User: The target is Thiamine S protein from Desulfovibrionaceae: MSQSVAVTVRALATLARHAPPDGRLVLPAGATAGDAAALLGLDWAAIGTVLVDGRPADQNTRLGPGDTVSFVPPITGG

The starting antibody Fv, numbered sequentially along each chain, is: VH: QVQLVQSGAEVKKPGSSVKVSCKAFGGDLEYYVISWVRQAPGQGLEWMGRIIPINSKTNYAQKFQGRVTLIADKSTNTAYMELSSLRSEDTAVYYCAGGDRFYNPFTPSIWGQGTMVTVSS VL: DIQMTQSPSSLSASVGDRVTITCRASQGFSNYLAWYQQKPEKAPKSLIYAVDKLQSGVPSRFSGSGSGTDFTLTISSLQPEDFATYYCQQGDITTYTFGGGTKVEIK

A model of the two together, with the target as the first chain:
Amino acid sequence: MSQSVAVTVRALATLARHAPPDGRLVLPAGATAGDAAALLGLDWAAIGTVLVDGRPADQNTRLGPGDTVSFVPPITGG
Amino acid sequence: QVQLVQSGAEVKKPGSSVKVSCKAFGGDLEYYVISWVRQAPGQGLEWMGRIIPINSKTNYAQKFQGRVTLIADKSTNTAYMELSSLRSEDTAVYYCAGGDRFYNPFTPSIWGQGTMVTVSS
Amino acid sequence: DIQMTQSPSSLSASVGDRVTITCRASQGFSNYLAWYQQKPEKAPKSLIYAVDKLQSGVPSRFSGSGSGTDFTLTISSLQPEDFATYYCQQGDITTYTFGGGTKVEIK
């Protein structure tokens, strides 16, 4: 039985303006971290690190109900 | 309170193209996922494709792949649908429809008034 | 490909009747399902989203339910203004699919 997937989204630093105000995003079942990034208007290639529940993820990583997805900008070298 | 307002009716000849506009008022188009849906006379609703205006990412229904192009223009707050190689069976009312990008992206809650496109010789 | 089969294709009912319209997915379990009302010569109007959530401004006589592949729209007491065609719609990030529609005629 499929359900929509409500996740918590965090977009850090320069990415913060892309995240919903309440940190909630609703996706269809089977949606990936790449799908979440698209809805936030983020270009995957411009994101430094993506975490799903604290673990490194890629654009194909599937999201489950209650997951936290964090989009972290690249670390700029000095 | 966002409204989608579409361009006026068009009469086209077979083999030509049509470009229908869908302008958002009372809110930014970038907060929506925009679908295009058509309805031939006496028939049901047929999804053609959708665009995510904030990054212009598109998906098209297989039937229309290669003939339909969806565009979003931030500067004018307007989405466009262009359908090429028109035939008489493309005669329909064309709707744009929007779902909130964060909370209801895949089931549109707002609809434009529709644009009648008639394809005849 | 997910197909949405709507039943019945048309029905006639009297004011005050309870009306039930069904929508069945051919496969998969998309959970993002909506219902729309369309009156002649008008754009569709959203009634129900997320299977069972009532859109703002929609009368409480409308309700949605369902799970798995089977979904229903219920009008608990049909009113004269409910004469319309009703569509279900399933959506995901790549593809949306509409049911074939149910025309409700008031006797």

All structures and binding outcomes here are computed, not measured. What does VL S30P do?

Expert: VL Ser30 has no lasting target contact. The substitution is expected to leave affinity about the same, so the starting design remains the reference. Proline rests against target Pro28, but VL Tyr32 loses target Ser4, perhaps an even trade.

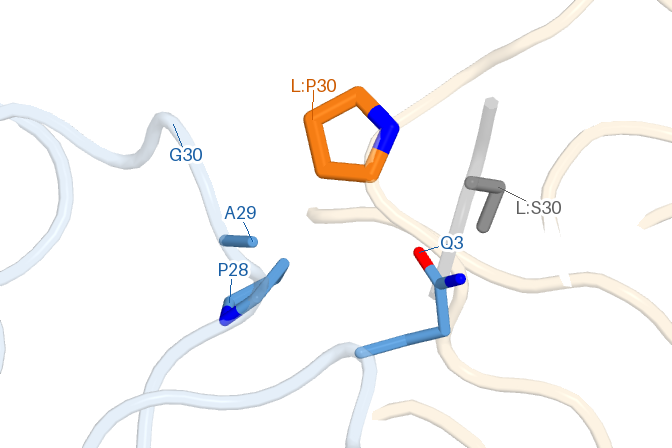
VL S30P, with the old side chain gray, the new one orange, and target Gln3, Pro28, Ala29 and Gly30 blue. In every panel, a dashed line is a polar contact in that particular model; the description keeps to bonds found in a majority of the models.

User: What about VH I54Y + VH F102L + VL F29W?

Expert: VH Ile54 touches target Gly41, and VL Phe29 grazes target Gln3. VH Phe102 lies against target Pro20, Leu25 and Leu40, with a backbone hydrogen bond to Val26. This design is expected to reduce affinity and is dropped. No reliable pose emerges, so the cause is unclear.

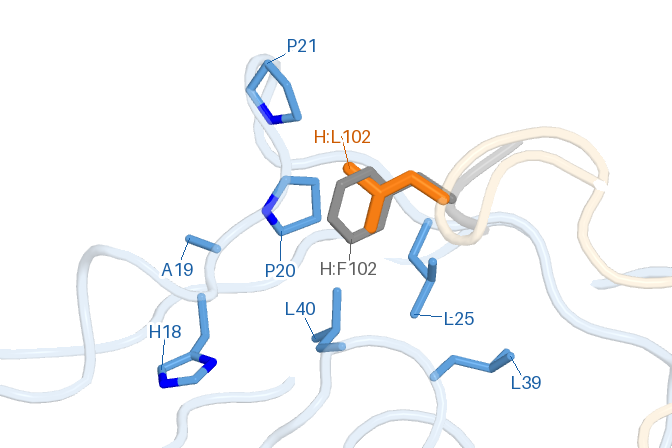
VH F102L beside target Pro20, Leu25 and Leu40.

User: And VH F102Y + VH F106Y?

Expert: VH Phe102 occupies that nonpolar patch, while VH Phe106 covers target Pro28 and Leu39. The pair is expected to enhance affinity and becomes the reference. Both tyrosines keep the old contacts, VH Tyr102 adds target Pro21, and VL Ile93 gains target Pro28 and Ala31. Broader packing may explain the gain, though neither substitution can be credited alone.

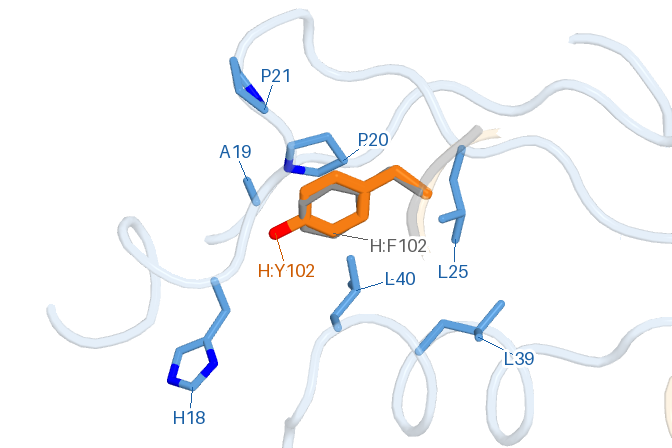
VH F102Y with target Pro20, Pro21, Leu25 and Leu40.

User: How does VL Y32D + VL G91A + VL Y96S fare?

Expert: In the reference, VL Tyr32 contacts target Ser4, Val26, Leu27 and Pro28 and hydrogen-bonds to the Val26 backbone. VL Gly91 and Tyr96 make no stable contact. The design is expected to enhance affinity, and all three substitutions carry forward. VL Asp32 only brushes target Pro28 and the other two stay off the target, so the contacts do not explain the gain.

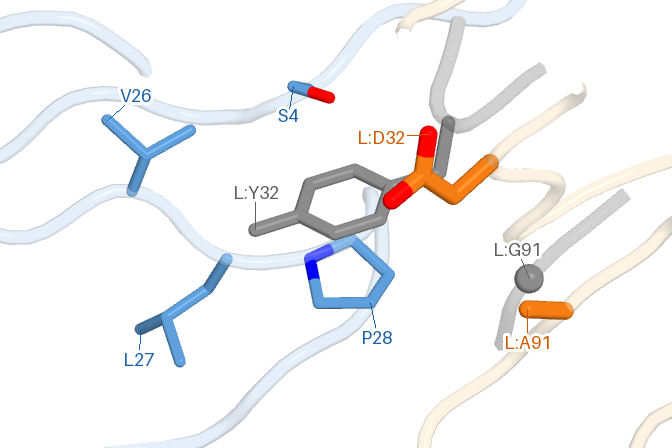
VL Y32D + VL G91A with target Ser4, Val26, Leu27 and Pro28.

User: What happens with VH N104H?

Expert: VH Asn104, in CDR-H3, has no persistent target contact. Histidine is expected to enhance affinity greatly, giving a new reference. It lies against target Val26, and their backbones hydrogen-bond. VH Tyr103 moves from target Asp22 and Arg24 to Val26, VH Pro105 gains target Leu27, and VH Ile52 gains target Leu39. The loop probably fits more closely along the target strand, pairing with its exposed backbone edge.

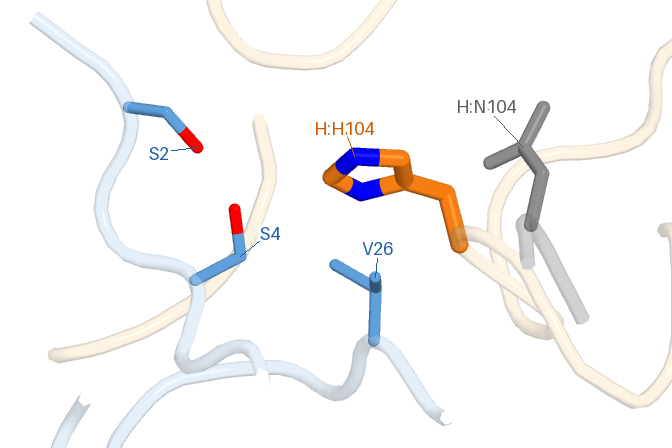
VH N104H near target Ser2, Ser4 and Val26.

User: And VH D28T + VH Y106W + VL D92Y?

Expert: Of these, only VH Tyr106 consistently touches the target, at Pro28 and Leu39. The combination is expected to reduce affinity sharply and is discarded. Tryptophan keeps both partners, VH Ile52 adds target Ala38, and the other new residues make no firm contact. The bulkier ring may fit poorly, but this design cannot isolate it.

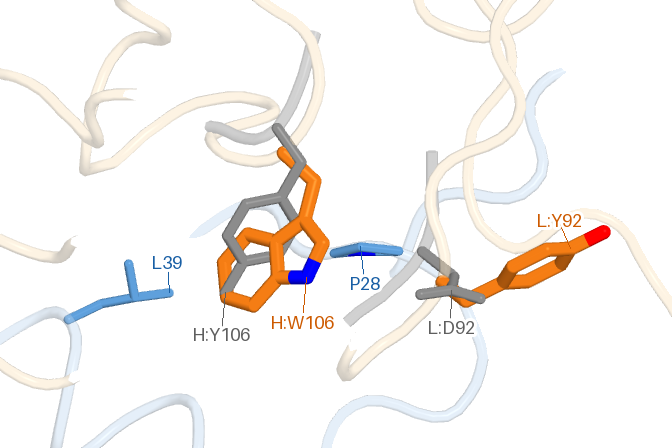
VH Y106W + VL D92Y with target Pro28 and Leu39.

User: What about VH P105G + VH Y106L + VL F29Y?

Expert: VH Pro105 meets target Leu27 and Leu39, VH Tyr106 meets target Pro28 and Leu39, and VL Phe29 has no regular partner. This design is expected to reduce affinity greatly, so the reference stands. Glycine only skims target Leu39, leucine keeps only Pro28, and VL Tyr29 adds nothing. New contacts form with target His18, Leu40 and Gly41, but VH Ile52 and Arg101 stop packing against target Leu39, and VH Asn55 loses its hydrogen bond to target Ala38. A more flexible loop with smaller side chains probably covers that leucine poorly.

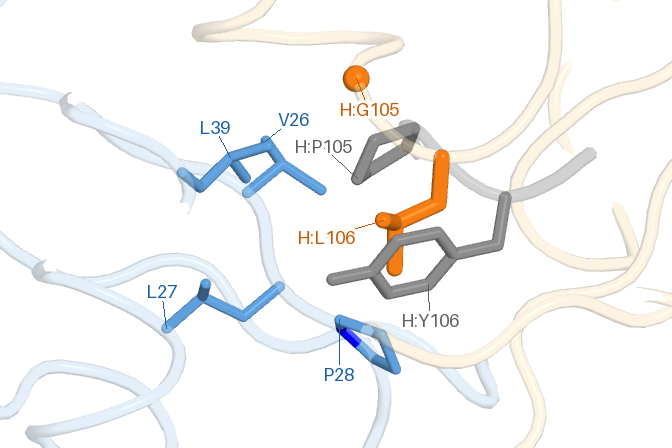
VH P105G + VH Y106L beside target Val26, Leu27, Pro28 and Leu39.

User: How about VH S56G + VL D92Y?

Expert: Neither VH Ser56 nor VL Asp92 holds a target contact. Affinity is expected to stay similar, and the reference is kept. The replacements also stay off the target, and a new contact between VH Lys57 and target Ala38 seems to matter little.

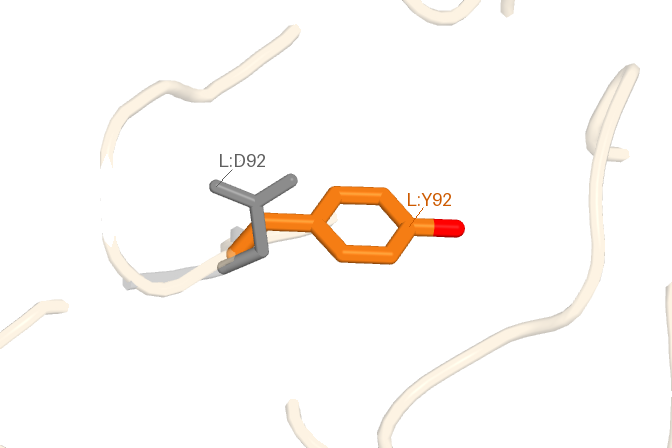
VL D92Y, with no target residue close enough to draw.

User: What does VH I54L + VH Y102T + VL I93E do?

Expert: VH Ile54 touches target Gly41, and VH Tyr102 covers target Pro20, Pro21, Leu25 and Leu40. VL Ile93 spans target Pro28, Gly30, Ala31 and Asp35. The design is expected to reduce affinity markedly and is set aside. VH Leu54 adds target Leu40, but threonine loses target Pro21 and Leu40. Glutamate retains only target Asp35, bringing two negative charges together. Lost nonpolar packing and repulsion could both contribute.

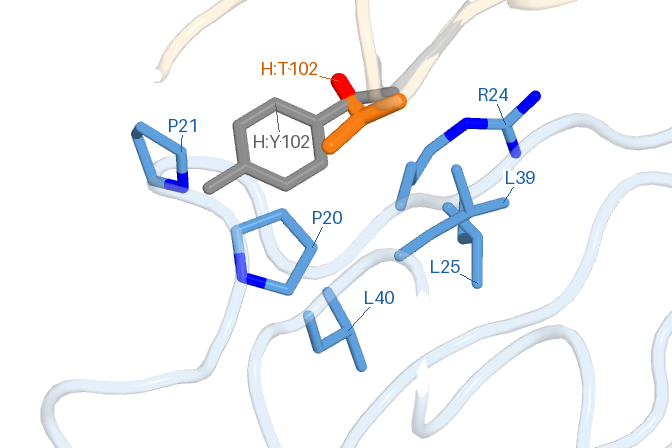
VH Y102T with target Pro20, Pro21, Leu25 and Leu40.

User: And VH Y102F + VH Y106F + VL S30V?

Expert: The VH tyrosines cover the patches around target Leu25 and Leu39, and VL Ser30 touches target Ala29. Little change in affinity is expected, so the reference stays. VH Phe102 and VL Val30 keep their positions' contacts, while VH Phe106 loses target Leu39 and VL Ile93 loses target Gly30. The hydroxyls appear dispensable in this setting, unless valine offsets their loss.

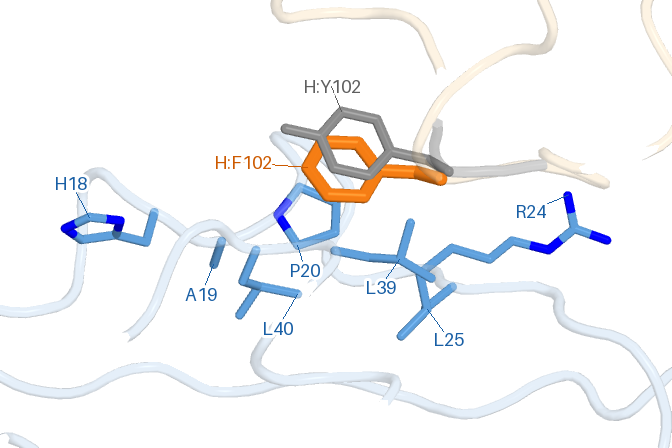
VH Y102F near target Pro20, Leu25 and Leu40.

User: What about VH Y106W alone?

Expert: VH Tyr106 sits against target Pro28 and Leu39. The substitution is expected to reduce affinity greatly and is not kept. Tryptophan touches the same residues, so lost partners are not the explanation. The site may accommodate a single aromatic ring better than a larger fused pair.

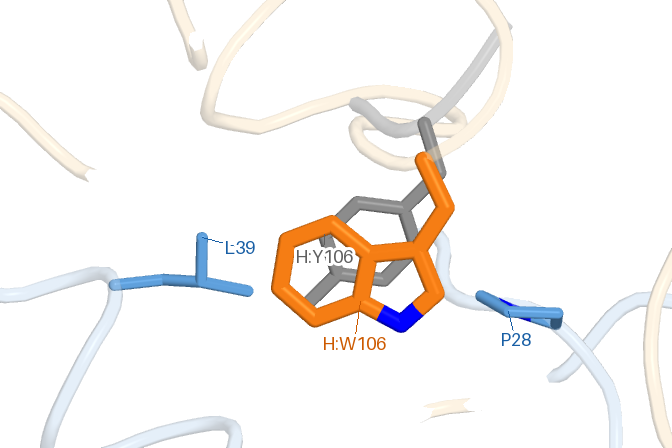
VH Y106W beside target Pro28 and Leu39.

User: And VL D92Y alone?

Expert: VL Asp92 lacks a stable target contact. Affinity is expected to hold roughly level, leaving the reference in place. Tyrosine finds no partner either, which probably explains the tolerance.

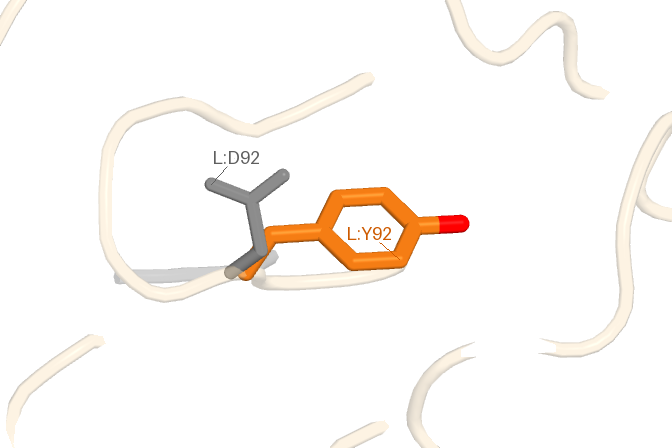
VL D92Y, with no target residue within drawing range.

User: How does VH S56G + VH Y106W fare?

Expert: VH Ser56 is off the interface, while VH Tyr106 contacts target Pro28 and Leu39. The pair is expected to reduce affinity steeply and is dropped. Contact partners are unchanged. Tryptophan is the likely cause, since it gives a large predicted loss by itself.

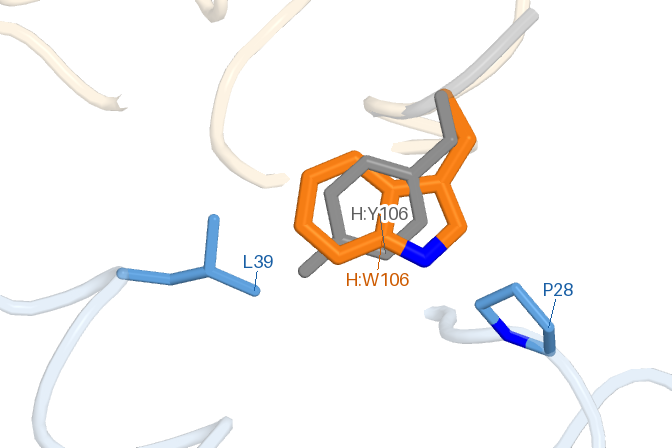
VH Y106W with target Pro28 and Leu39.

User: What happens with VH K57I?

Expert: VH Lys57 lightly touches target Asp35 and Ala38. No appreciable shift in affinity is expected, and the reference is retained. Isoleucine only grazes target Ala38, suggesting that the lysine's charge contributes little at this edge.

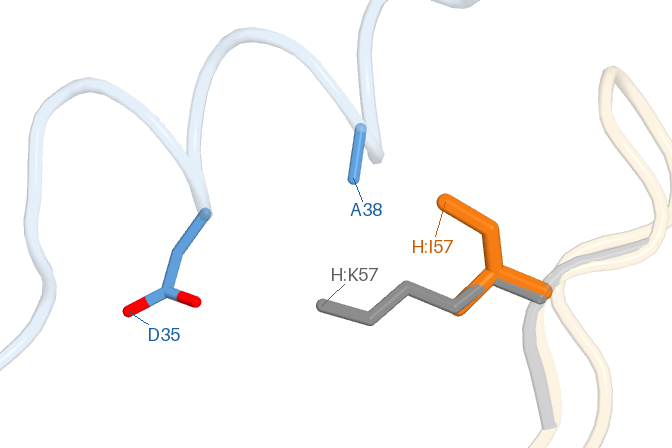
VH K57I near target Asp35 and Ala38.

User: And VL D32S?

Expert: VL Asp32 makes only glancing contact with target Gln3, Ser4 and Pro28. Serine is expected to reduce affinity greatly, so aspartate stays. Serine still brushes target Ser4 and Pro28, but VH His104 loses its packing and backbone bond with target Val26, and VH Tyr103 returns to target Asp22 and Arg24. Aspartate may therefore act indirectly, helping to hold CDR-H3 against the strand.

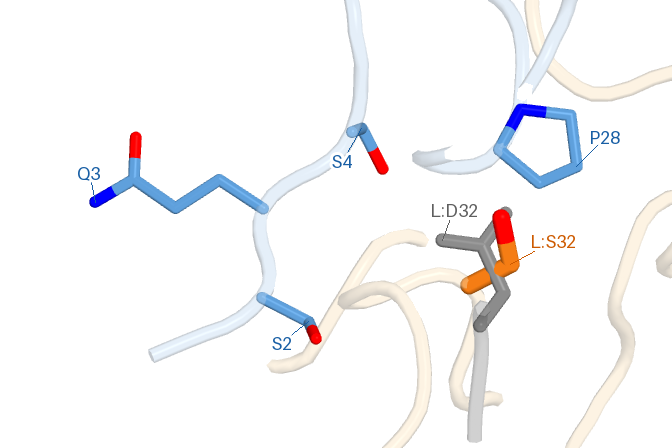
VL D32S with target Gln3, Ser4 and Pro28.

User: What about VH V33T + VH Y103F + VL S30A?

Expert: VH Val33 skims target Leu39, VH Tyr103 rests on target Val26, and VL Ser30 meets target Ala29. The design is expected to reduce affinity and is not adopted. Both VH contacts persist, while alanine only grazes target Ser2, Gln3 and Ala29. These small differences do not identify a cause.

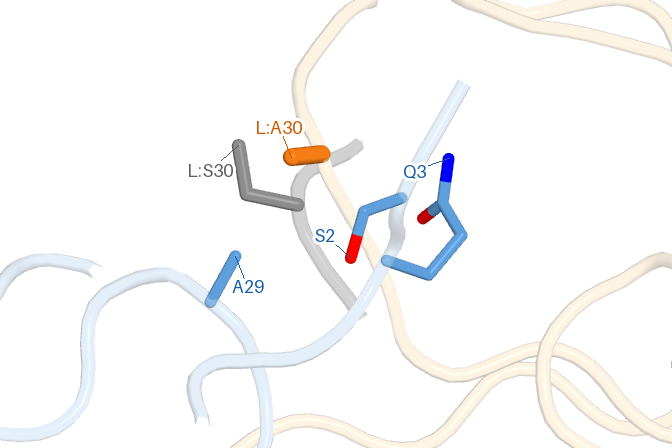
VL S30A near target Ser2, Gln3 and Ala29.

User: How about VH K57I + VL D92Y?

Expert: VH Lys57 just reaches target Asp35 and Ala38, and VL Asp92 has no lasting partner. The pair is expected to leave affinity essentially unchanged, so the reference holds. Isoleucine now sits against target Ala38 and tyrosine stays clear, but this peripheral packing apparently adds little.

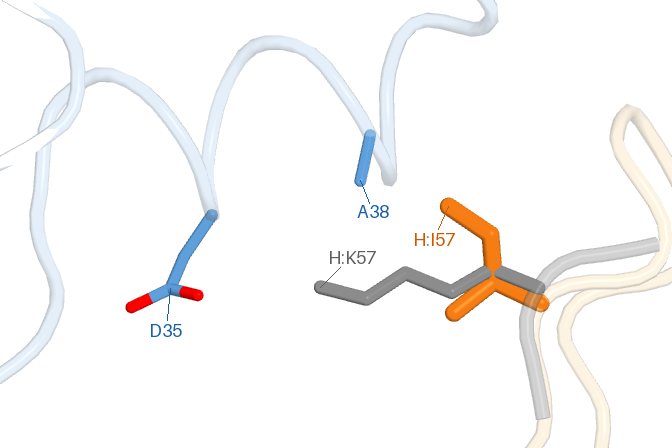
VH K57I beside target Asp35 and Ala38.

User: And VL N31S + VL D32Q + VL V51F?

Expert: VL Asn31 brushes target Gln3, VL Asp32 brushes target Gln3, Ser4 and Pro28, and VL Val51 has no stable contact. The combination is expected to reduce affinity and is discarded. Serine and glutamine both hydrogen-bond to target Ser4 and touch Gln3 and Pro28 respectively, while phenylalanine stays clear. However, VH His104 and Tyr103 leave target Val26, as with VL D32S. The new bonds probably cannot make up for the lost strand pairing.

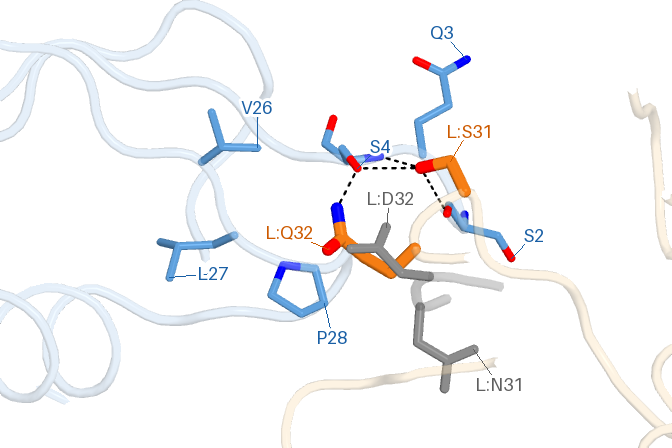
VL N31S + VL D32Q with target Gln3, Ser4, Val26 and Pro28.

User: Which design is best overall?

Expert: The one carrying VH F102Y + N104H + F106Y and VL Y32D + G91A + Y96S, which is expected to enhance affinity greatly over the start: VH: QVQLVQSGAEVKKPGSSVKVSCKAFGGDLEYYVISWVRQAPGQGLEWMGRIIPINSKTNYAQKFQGRVTLIADKSTNTAYMELSSLRSEDTAVYYCAGGDRYYHPYTPSIWGQGTMVTVSS VL: DIQMTQSPSSLSASVGDRVTITCRASQGFSNDLAWYQQKPEKAPKSLIYAVDKLQSGVPSRFSGSGSGTDFTLTISSLQPEDFATYYCQQADITTSTFGGGTKVEIK

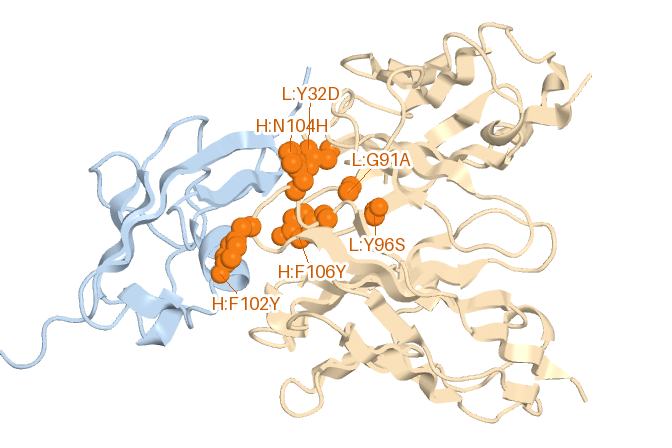
The final complex, with the target pale blue, the binder pale orange, and side chains that differ from the start as orange spheres.

User: What does this target want from a binder?

Expert: The predictions favor a CDR-H3 that pairs its backbone with target Val26 through VH positions 102 and 104, with histidine at 104, and covers the nonpolar surface alongside. Tyrosine or phenylalanine at VH 102 suits target Pro20, Pro21, Leu25 and Leu40. VH Pro105 and a single aromatic ring at VH 106 suit target Leu27, Pro28 and Leu39, while VH Asn55 and Arg101 hydrogen-bond to the target backbone at Ala38 and Leu39. In VL, they favor nonpolar Ile93 and also Asp32, which seems to support the CDR-H3 pose. VH 56, VH 57 and VL 92 tolerate the substitutions tried.

They most clearly disfavor tryptophan at VH 106 and serine at VL 32. Combined substitutions also argue, less certainly, against smaller nonaromatic residues at VH 102 or 106, glycine at VH 105, glutamine at VL 32, and a negative charge at VL 93 beside target Asp35.